# Nanobody substitutions against Exportin-T

Exportin-T carries tRNA out of the nucleus. The target sequence used here may represent a single domain of it, and the binder is a 116-residue nanobody (VHH).

Target: MNAFVEDVLTRIQDLLELSPPENGFPVLLTSDDQLFMFEAAGVLIVHGESPVERKTAMMTSLLQPLMDAFNVLLNKLSLERDEEKQSAIGDCLSHAVGFASRTSKAFSNKQTVKLSGCSEVYRGCLQTFLPALSVPLQKGSLRSAVRSFLHRMIICMEEEVLPFIPSASQHMLKGCEARDLQEFIPLISQITAKFKIFRRP

Starting nanobody: QVQLQESGGGLVQAGGSLRLSCAASGNINSRTILGWYRQAPGKEREFVAGILRDVTKYADSVKGRFTISRDNAKNTVYLQMNSLKPEDTAVYYCAARDKRSVEIYWGQGTQVTVSS

Predicted structure:
Amino acid sequence: MNAFVEDVLTRIQDLLELSPPENGFPVLLTSDDQLFMFEAAGVLIVHGESPVERKTAMMTSLLQPLMDAFNVLLNKLSLERDEEKQSAIGDCLSHAVGFASRTSKAFSNKQTVKLSGCSEVYRGCLQTFLPALSVPLQKGSLRSAVRSFLHRMIICMEEEVLPFIPSASQHMLKGCEARDLQEFIPLISQITAKFKIFRRP
Amino acid sequence: QVQLQESGGGLVQAGGSLRLSCAASGNINSRTILGWYRQAPGKEREFVAGILRDVTKYADSVKGRFTISRDNAKNTVYLQMNSLKPEDTAVYYCAARDKRSVEIYWGQGTQVTVSS
């Protein structure tokens, strides 16, 4: 079964594609198909029989390209003045966050993340993605994708997410519209109640 | 990380043919998409053709007239352009991208001019 899992992972990795915002060589799979592929890869890594160091390496090989793409795209966005091109870059950013989120669907709690050796790479994703909460694109889909990723990390990394909450809050306050705040406040309230971080007045 | 050098551009009459070459060096592997884009004056850069291993793709405007091919031993990609039209006049850019990245590496460009 381990050789079968490794072969399936190799096939999935061969299918993984990212689309730049520029029109280019057409990808074979839709972004929805890619979401499934990232999720399947995550499940196979987490539940496979590989040693922890191998699982860490495989998850890093999935996530590092997403973080690298995110950083390139954020830089491109900062230089782009055309609103339609800004929107296209924002969509690519949102897809990268979504793909990273989907790799985590196999984890049920911080113990399963730690047993797979993946805590550090997901902390890297948080550091990479959270600044986009302040990006003032007309569509709120990027900010919403980043909030959803944060929520997913709270589920699977629990209190290990807490060091990131002050930074996330600062980015939200900097760039938020009222709707963003309406969605973020309940998330913070859930964290506060679950982990008893702040006193209520 | 990837260096691209185009050659083969020039002036040609409508209906003629031209063959562009692009020598690629650096980090080239089985995930590397090689291709051609073009930019006419006053227009945005547009996709022309791409190749990833055995898979080729073409913009609708060039299908049946242009053929992309690759020599893996030389890390060179070619664009055979037949039945050229004045509308094909543009600077042609070689491009490279790892399919798991969003970063595109560009060549310097080579001018193709199709006279009527």
């Amino acid at each position: 079964m381990n050789a079968f899992v490794e072969d399936v992972l190799t096939r999935i990795q061969d299918l993984l594609e990212l689309s730049p915002p520029e029109n280019g060589f057409p990808v074979l799979l839709t972004s929805d198909d890619q979401l499934f592929m990232f999720e399947a890869a995550g499940v196979l890594i987490v539940h496979g029989e590989s040693p922890v160091e191998r699982k860490t390496a495989m998850m890093t090989s999935l996530l590092q390209p997403l973080m690298d793409a995110f950083n390139v795209l954020l830089n491109k966005l900062s230089l782009e003045r055309d609103e339609e091109k800004q929107s296209a870059i924002g969509d690519c950013l949102s897809h990268a966050v979504g793909f990273a989120s989907r790799t985590s669907k196999a984890f049920s709690n911080k113990q399963t993340v730690k047993l797979s050796g993946c805590s550090e790479v997901y902390r890297g994703c948080l550091q990479t993605f959270l600044p986009a909460l302040s990006v003032p694109l007309q569509k709120g889909s990027l900010r919403s994708a980043v909030r959803s990723f944060l929520h997913r990390m709270i589920i699977c990394m629990e209190e290990e997410v807490l060091p990131f909450i002050p930074s996330a809050s600062q980015h939200m306050l900097k760039g938020c519209e009222a709707r963003d705040l309406q969605e973020f406040i309940p998330l913070i309230s859930q964290i506060t109640a679950k982990f008893k971080i702040f006193r209520r007045p | 990380q990837v260096q691209l050098q185009e050659s083969g551009g020039g002036l040609v009459q409508a209906g003629g043919s031209l063959r562009l070459s692009c020598a690629a060096s650096g980090n080239i592997n089985s995930r590397t998409i090689l291709g051609w884009y073009r930019q006419a004056p006053g227009k945005e850069r547009e996709f022309v053709a791409g190749i990833l291993r055995d898979v080729t793709k073409y913009a609708d405007s060039v299908k049946g007239r242009f053929t992309i091919s690759r020599d893996n031993a030389k890390n060179t990609v070619y664009l055979q352009m037949n039945s050229l039209k004045p509308e094909d006049t543009a600077v042609y850019y070689c491009a490279a991208r790892d399919k798991r990245s969003v970063e595109i590496y560009w060549g310097q460009g080579t001018q193709v001019t199709v006279s009527s």

The site comprises a target loop spanning L16 to L28, with helical residues Q13 and D14 before it and a helical surface from S61 to K76. Numbering is sequential along each chain, rather than by an antibody scheme. All structures and binding effects here are computed, and none comes from laboratory measurement.

Each candidate carries substitutions in the nanobody and is compared with the baseline, the best design so far.

## T56→L/R97→N/V102→G

With T56→L/R97→N/V102→G, the binder is predicted to fall far short of the baseline. No reliable pose emerges. In CDR3, R97 originally hydrogen-bonds to the target's L18 backbone, and V102 rests against target P20, A69, V72 and L73. Asparagine shortens the first side chain and glycine removes the second, plausibly costing both anchors. T56 in CDR2 has no steady contact to lose.

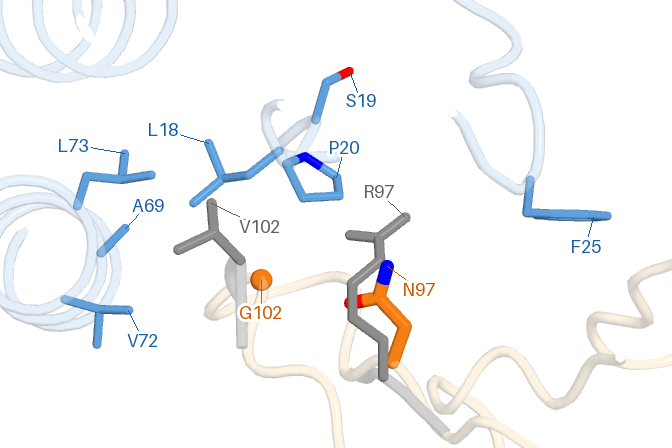
V102→G and R97→N laid onto the earlier pose near target L18, P20 and V72, with old side chains gray, new ones orange and target residues blue. Only one of the repeated predictions is pictured each time, with dashes for its possible hydrogen bonds; some don't hold up in repeat predictions, and the text doesn't count them.

## I33→Y/L52→R/K99→R

The I33→Y/L52→R/K99→R variant is predicted to bind less tightly than the baseline. Y33 in CDR1 keeps the contact with target F25 and hydrogen-bonds to target E17, which also forms a salt bridge with R52 in CDR2. In CDR3, R99 reaches target Q13 and L16 but gives up the lysine's hydrogen bonds to target D14 and L18. Framework E44 loses its salt bridge to target K85. The new polar contacts apparently do not repay these losses.

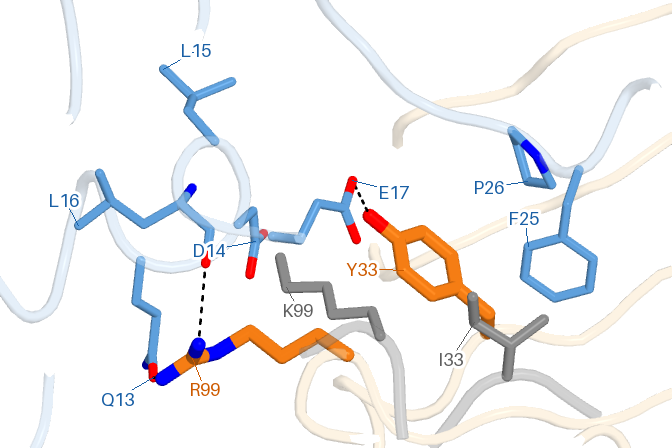
K99→R and I33→Y near target Q13, D14, E17 and F25.

## L52→F/R100→K/S101→F

If the binder acquires L52→F/R100→K/S101→F, the modelled complex is far less stable. Before substitution, CDR3's R100 lies against target L16, S101 grazes target L18, and L52 has no steady partner. The added aromatic rings may be hard to accommodate, but without a dependable pose the cause remains open.

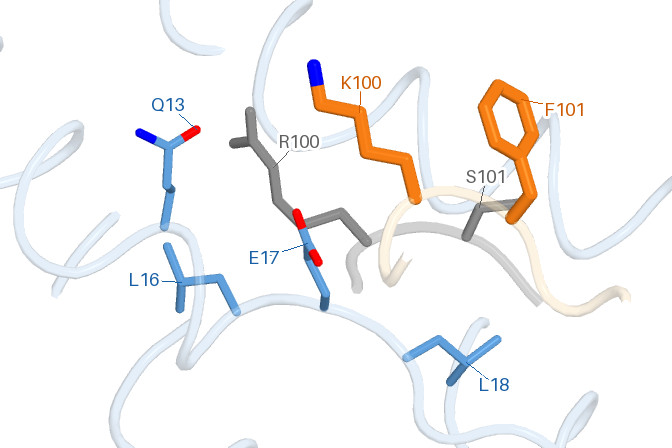
R100→K and S101→F near target L16, E17 and L18.

## S101→R/V102→I/E103→P

With S101→R/V102→I/E103→P, the binder is expected to bind far less avidly, and it has no convincing placement. S101 and E103 only brush the target, but they flank the well-packed V102. Proline restricts the backbone while arginine and isoleucine add bulk, so this stretch of CDR3 may no longer fit the target helix.

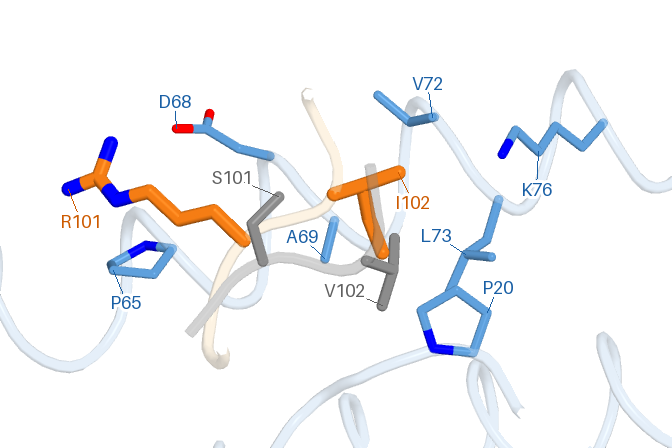
V102→I and S101→R near target P20, A69, V72 and L73.

## I33→L/G50→R/L52→I

With I33→L/G50→R/L52→I in place, predicted engagement is far worse than the baseline's. I33 originally contacts target F25, and G50 in CDR2 sits at the edge of that ring. A long, charged arginine could crowd this hydrophobic spot, though no trustworthy pose is available to check.

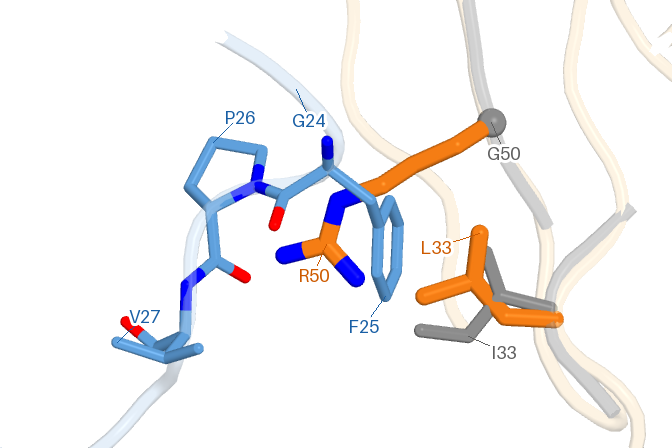
G50→R and I33→L laid onto the earlier pose near target G24, F25 and P26.

## I51→L/S101→T/V102→I

The binder with I51→L/S101→T/V102→I is computed to underperform the baseline by a wide margin, with no secure pose. All these changes are conservative, and only V102 has substantial target contacts beforehand; I51 in CDR2 has no steady ones. The contacts do not explain so large a drop, and the starting design remains the baseline.

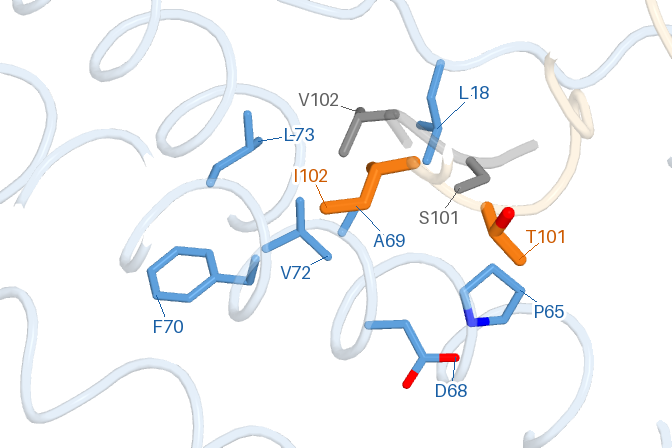
V102→I and S101→T laid onto the earlier pose near target L18, A69, V72 and L73.

## R31→K/L52→N

The R31→K/L52→N variant is predicted to bind far more tightly than the baseline. Neither original residue has a steady contact. K31 in CDR1 now forms a salt bridge with target D14, while N52 hydrogen-bonds to target E17 and the P26 backbone and nestles against P26 and L28. A small amide seems well suited to these polar groups.

Nearby, binder R53 gains contacts with target D14 and L28, and V55 with L28, although framework Y37 and F47 lose some packing. Neither substitution can take the credit alone. Both carry forward as the new baseline.

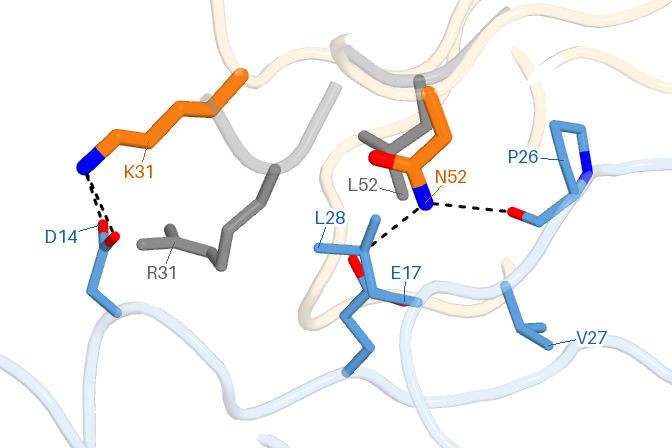
L52→N and R31→K near target D14, E17, P26 and L28, with the old binder laid onto the new pose.

## R97→N/R100→K

Adding R97→N/R100→K makes the modelled complex far less stable. N97 still touches target F25 but loses P20 and the hydrogen bond to the L18 backbone. K100 only skims the target, whereas arginine lies against L16 and P65 and bonds to the S61 backbone. Binder V102 also loses target A69 and V72, suggesting that CDR3 loosens without the arginines' reach.

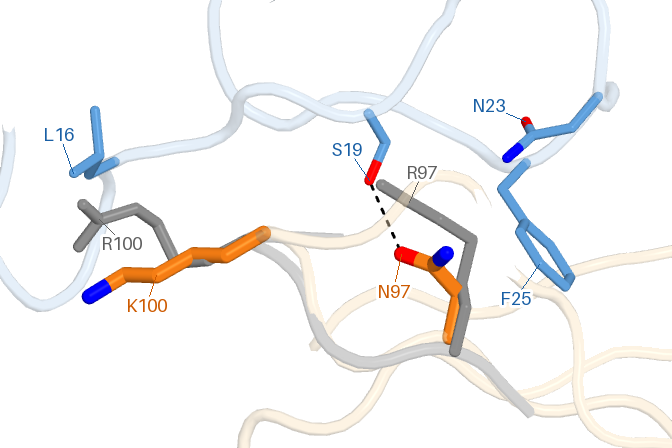
R100→K and R97→N near target L16, S19 and F25, with the old binder laid onto the new pose.

## I33→T/G35→Q/R53→W

With I33→T/G35→Q/R53→W, predicted binding is far weaker, and the pose is unresolved. In the baseline, CDR1's I33 and, marginally, G35 meet target F25, while CDR2's R53 pairs with target D14. Tryptophan cannot form that salt bridge, and polar threonine and glutamine may be poor neighbours for the F25 ring.

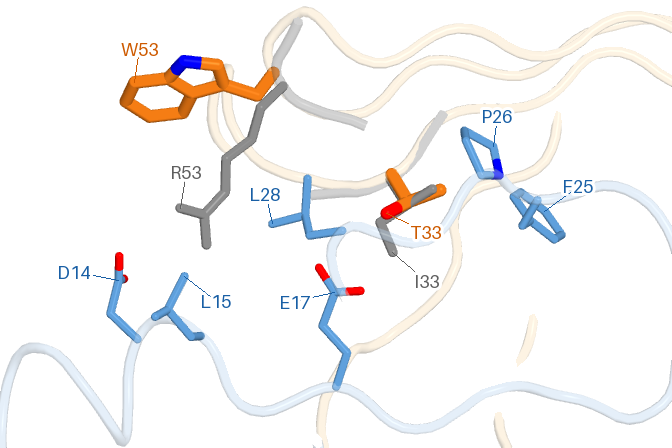
R53→W and I33→T laid onto the earlier pose near target D14, F25 and L28.

## N52→L/T56→G

With N52→L/T56→G in place, the target is predicted to be engaged far less well, and no credible pose is found. Leucine cannot supply the asparagine's hydrogen bonds to target E17 and P26. The starting design does dock with L52, however, so glycine may contribute by loosening CDR2, even though T56 only grazes target P26.

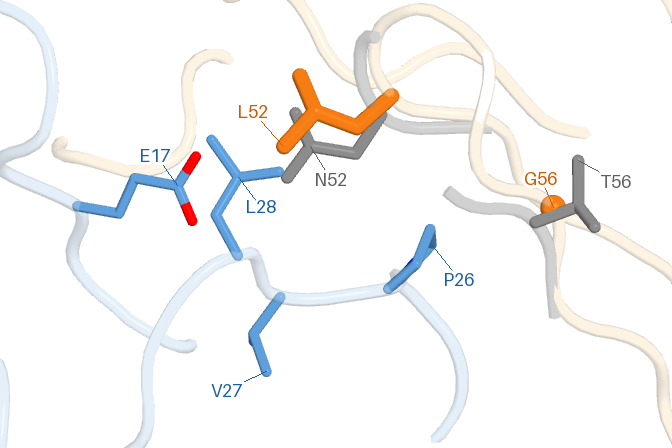
N52→L and T56→G laid onto the earlier pose near target E17, P26 and L28.

## L34→P/G35→Y

Carrying L34→P/G35→Y, the binder is predicted to underperform the baseline. Both original CDR1 residues lightly touch target F25. P34 has no steady contact, while Y35 lies against target F25 and P26 and bonds to the P26 backbone. The pose shifts, perhaps to make room for the ring, breaking the links from binder K31, Y37 and E44 to target D14, N23 and K85, respectively.

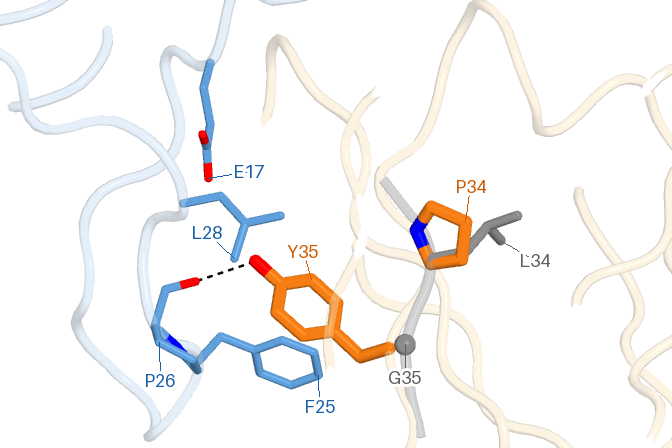
G35→Y and L34→P near target F25 and P26, with the old binder laid onto the new pose.

## N52→E/A95→W

The N52→E/A95→W variant is expected to bind far less tightly than the baseline. E52 touches target F25 but loses the asparagine's hydrogen bonds and puts a negative charge beside target E17, a likely repulsion. W95 in CDR3, like alanine, only brushes target F25. Framework Y37 and E44 also lose contacts.

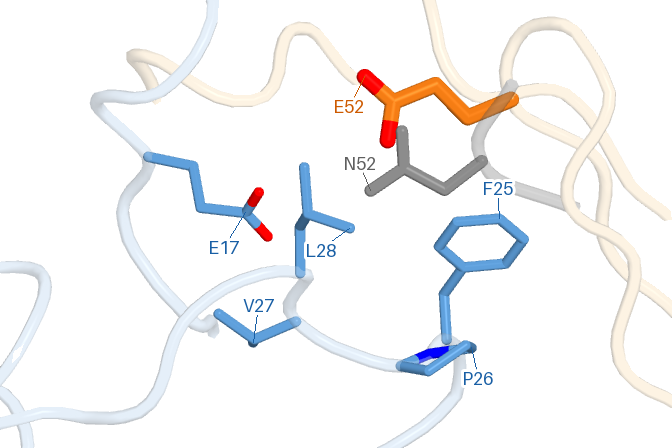
N52→E near target E17, F25 and P26.

## R53→L/V102→I

Given R53→L/V102→I, the complex is computed to be less stable. L53 keeps target L28 but gives up the salt bridge and backbone hydrogen bond to D14. I102 meets the same target residues as valine, while binder E103 and I104 lose target V72 and E22, respectively. The extra methyl may displace its neighbours, but either substitution could be responsible.

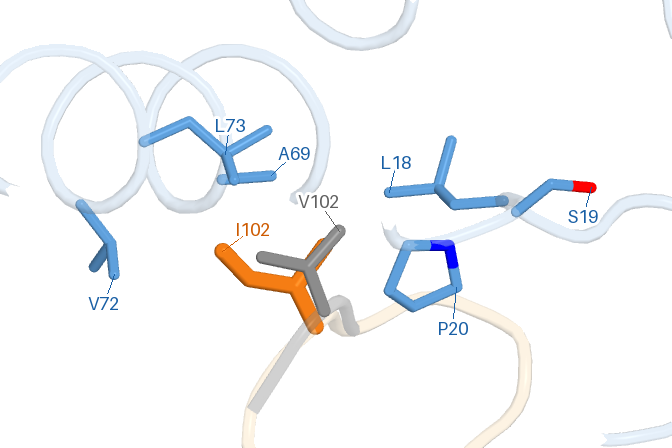
V102→I near target P20, A69, V72 and L73.

## N52→E/T56→P/V102→G

With N52→E/T56→P/V102→G, the binder is predicted to bind far less avidly, and its placement is uncertain. Plausible costs include an acid facing target E17, a proline constraining CDR2, and the loss of valine's hydrophobic contact with the target helix.

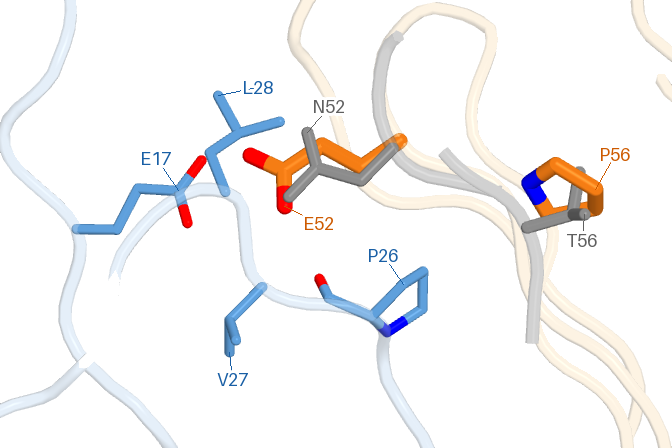
N52→E and T56→P laid onto the earlier pose near target E17, P26 and L28.

## T56→D/R97→N/S101→Y

With T56→D/R97→N/S101→Y in place, modelled engagement is far poorer, with no reliable pose. T56 and S101 are marginal contacts in the baseline, whereas R97 bonds to the target's L18 backbone and lies along P20 and F25. Asparagine is probably too short for that role, though the added charge and ring may also matter.

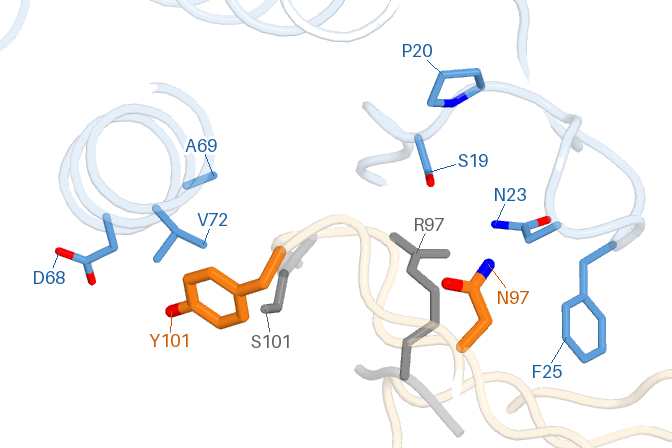
R97→N and S101→Y near target S19, P20 and F25.

## R53→L/K57→R/R97→K

The binder with R53→L/K57→R/R97→K is predicted to outperform the baseline. L53 again keeps target L28 and gives up D14. R57 in CDR2 retains the lysine's packing with target G24 and P26 and adds a hydrogen bond to the G24 backbone. K97 preserves the arginine's contacts, suggesting that either long, basic side chain can serve.

Binder F47 and A95 gain packing against target F25, while Y37 loses its bond to target N23. The individual contributions are not separated, and all these substitutions carry forward into the new baseline.

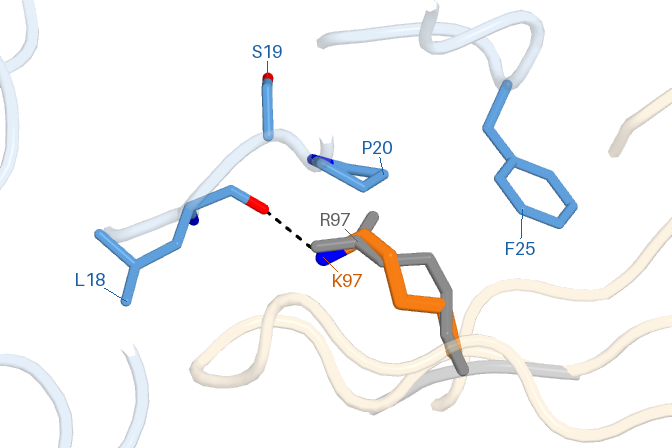
R97→K near target L18, P20 and F25.

## K97→V/V102→I

The K97→V/V102→I variant is predicted to bind far less tightly than the baseline. V97 retains target F25 but loses P20, and its side chain cannot hydrogen-bond to the L18 backbone. I102 trades target P20 for S19, and binder R100 loses target S61 and P65. A new salt bridge from binder E103 to target K76 apparently does not compensate.

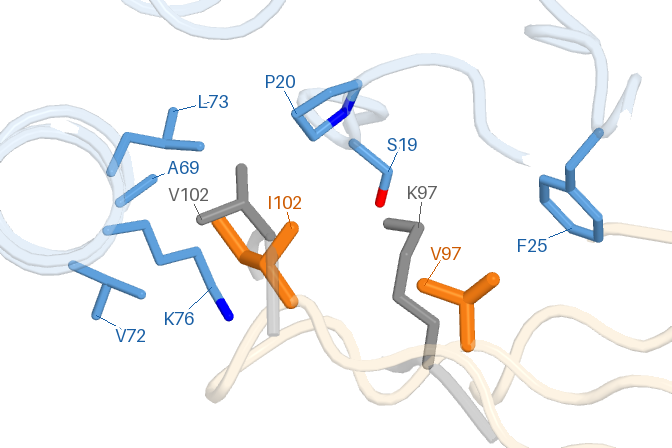
V102→I and K97→V near target S19, P20, F25 and V72.

## Final design

The best design carries R31→K/L52→N/R53→L/K57→R/R97→K. It is predicted to bind far better than the starting nanobody, with a confidently modelled interface.

Final nanobody: QVQLQESGGGLVQAGGSLRLSCAASGNINSKTILGWYRQAPGKEREFVAGINLDVTRYADSVKGRFTISRDNAKNTVYLQMNSLKPEDTAVYYCAAKDKRSVEIYWGQGTQVTVSS

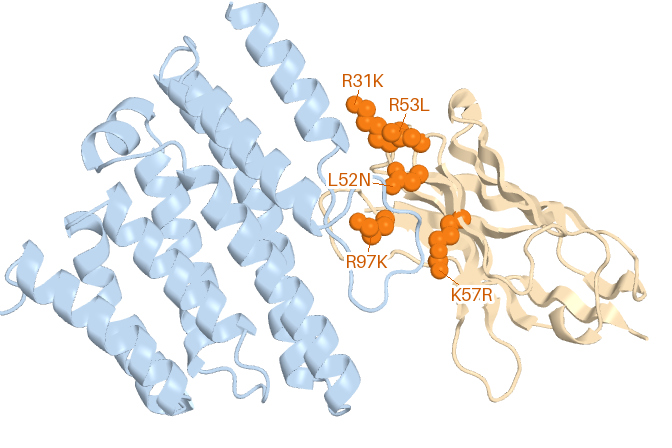
The whole final complex, with the target pale blue, the binder pale orange and side chains that differ from the start shown as orange spheres.

## What the target wants from a binder

The predictions favor a binder that hydrogen-bonds to the target loop's exposed backbone. This calls for a small amide at binder position 52 for target E17 and P26, a long basic side chain at 97 for target L18, and arginine at 57 for target G24. Binder K31 and K99 complement the acidic target D14 and E17, and R100 reaches the target backbone at S61 and L62.

Hydrophobic packing completes the predicted interface. Binder I33, Y37, F47, A95 and I104 surround target F25, binder L53 and V55 cover target L28, and V102 fits between target P20 and the helix bearing A69, V72 and L73.

The predictions disfavor short side chains at binder position 97, an acid at 52, lysine at 100, glycine or isoleucine at 102, bulk at 35 or 50, and new prolines in the CDRs. Every substitution appears alongside others, so these preferences are inferences from combinations.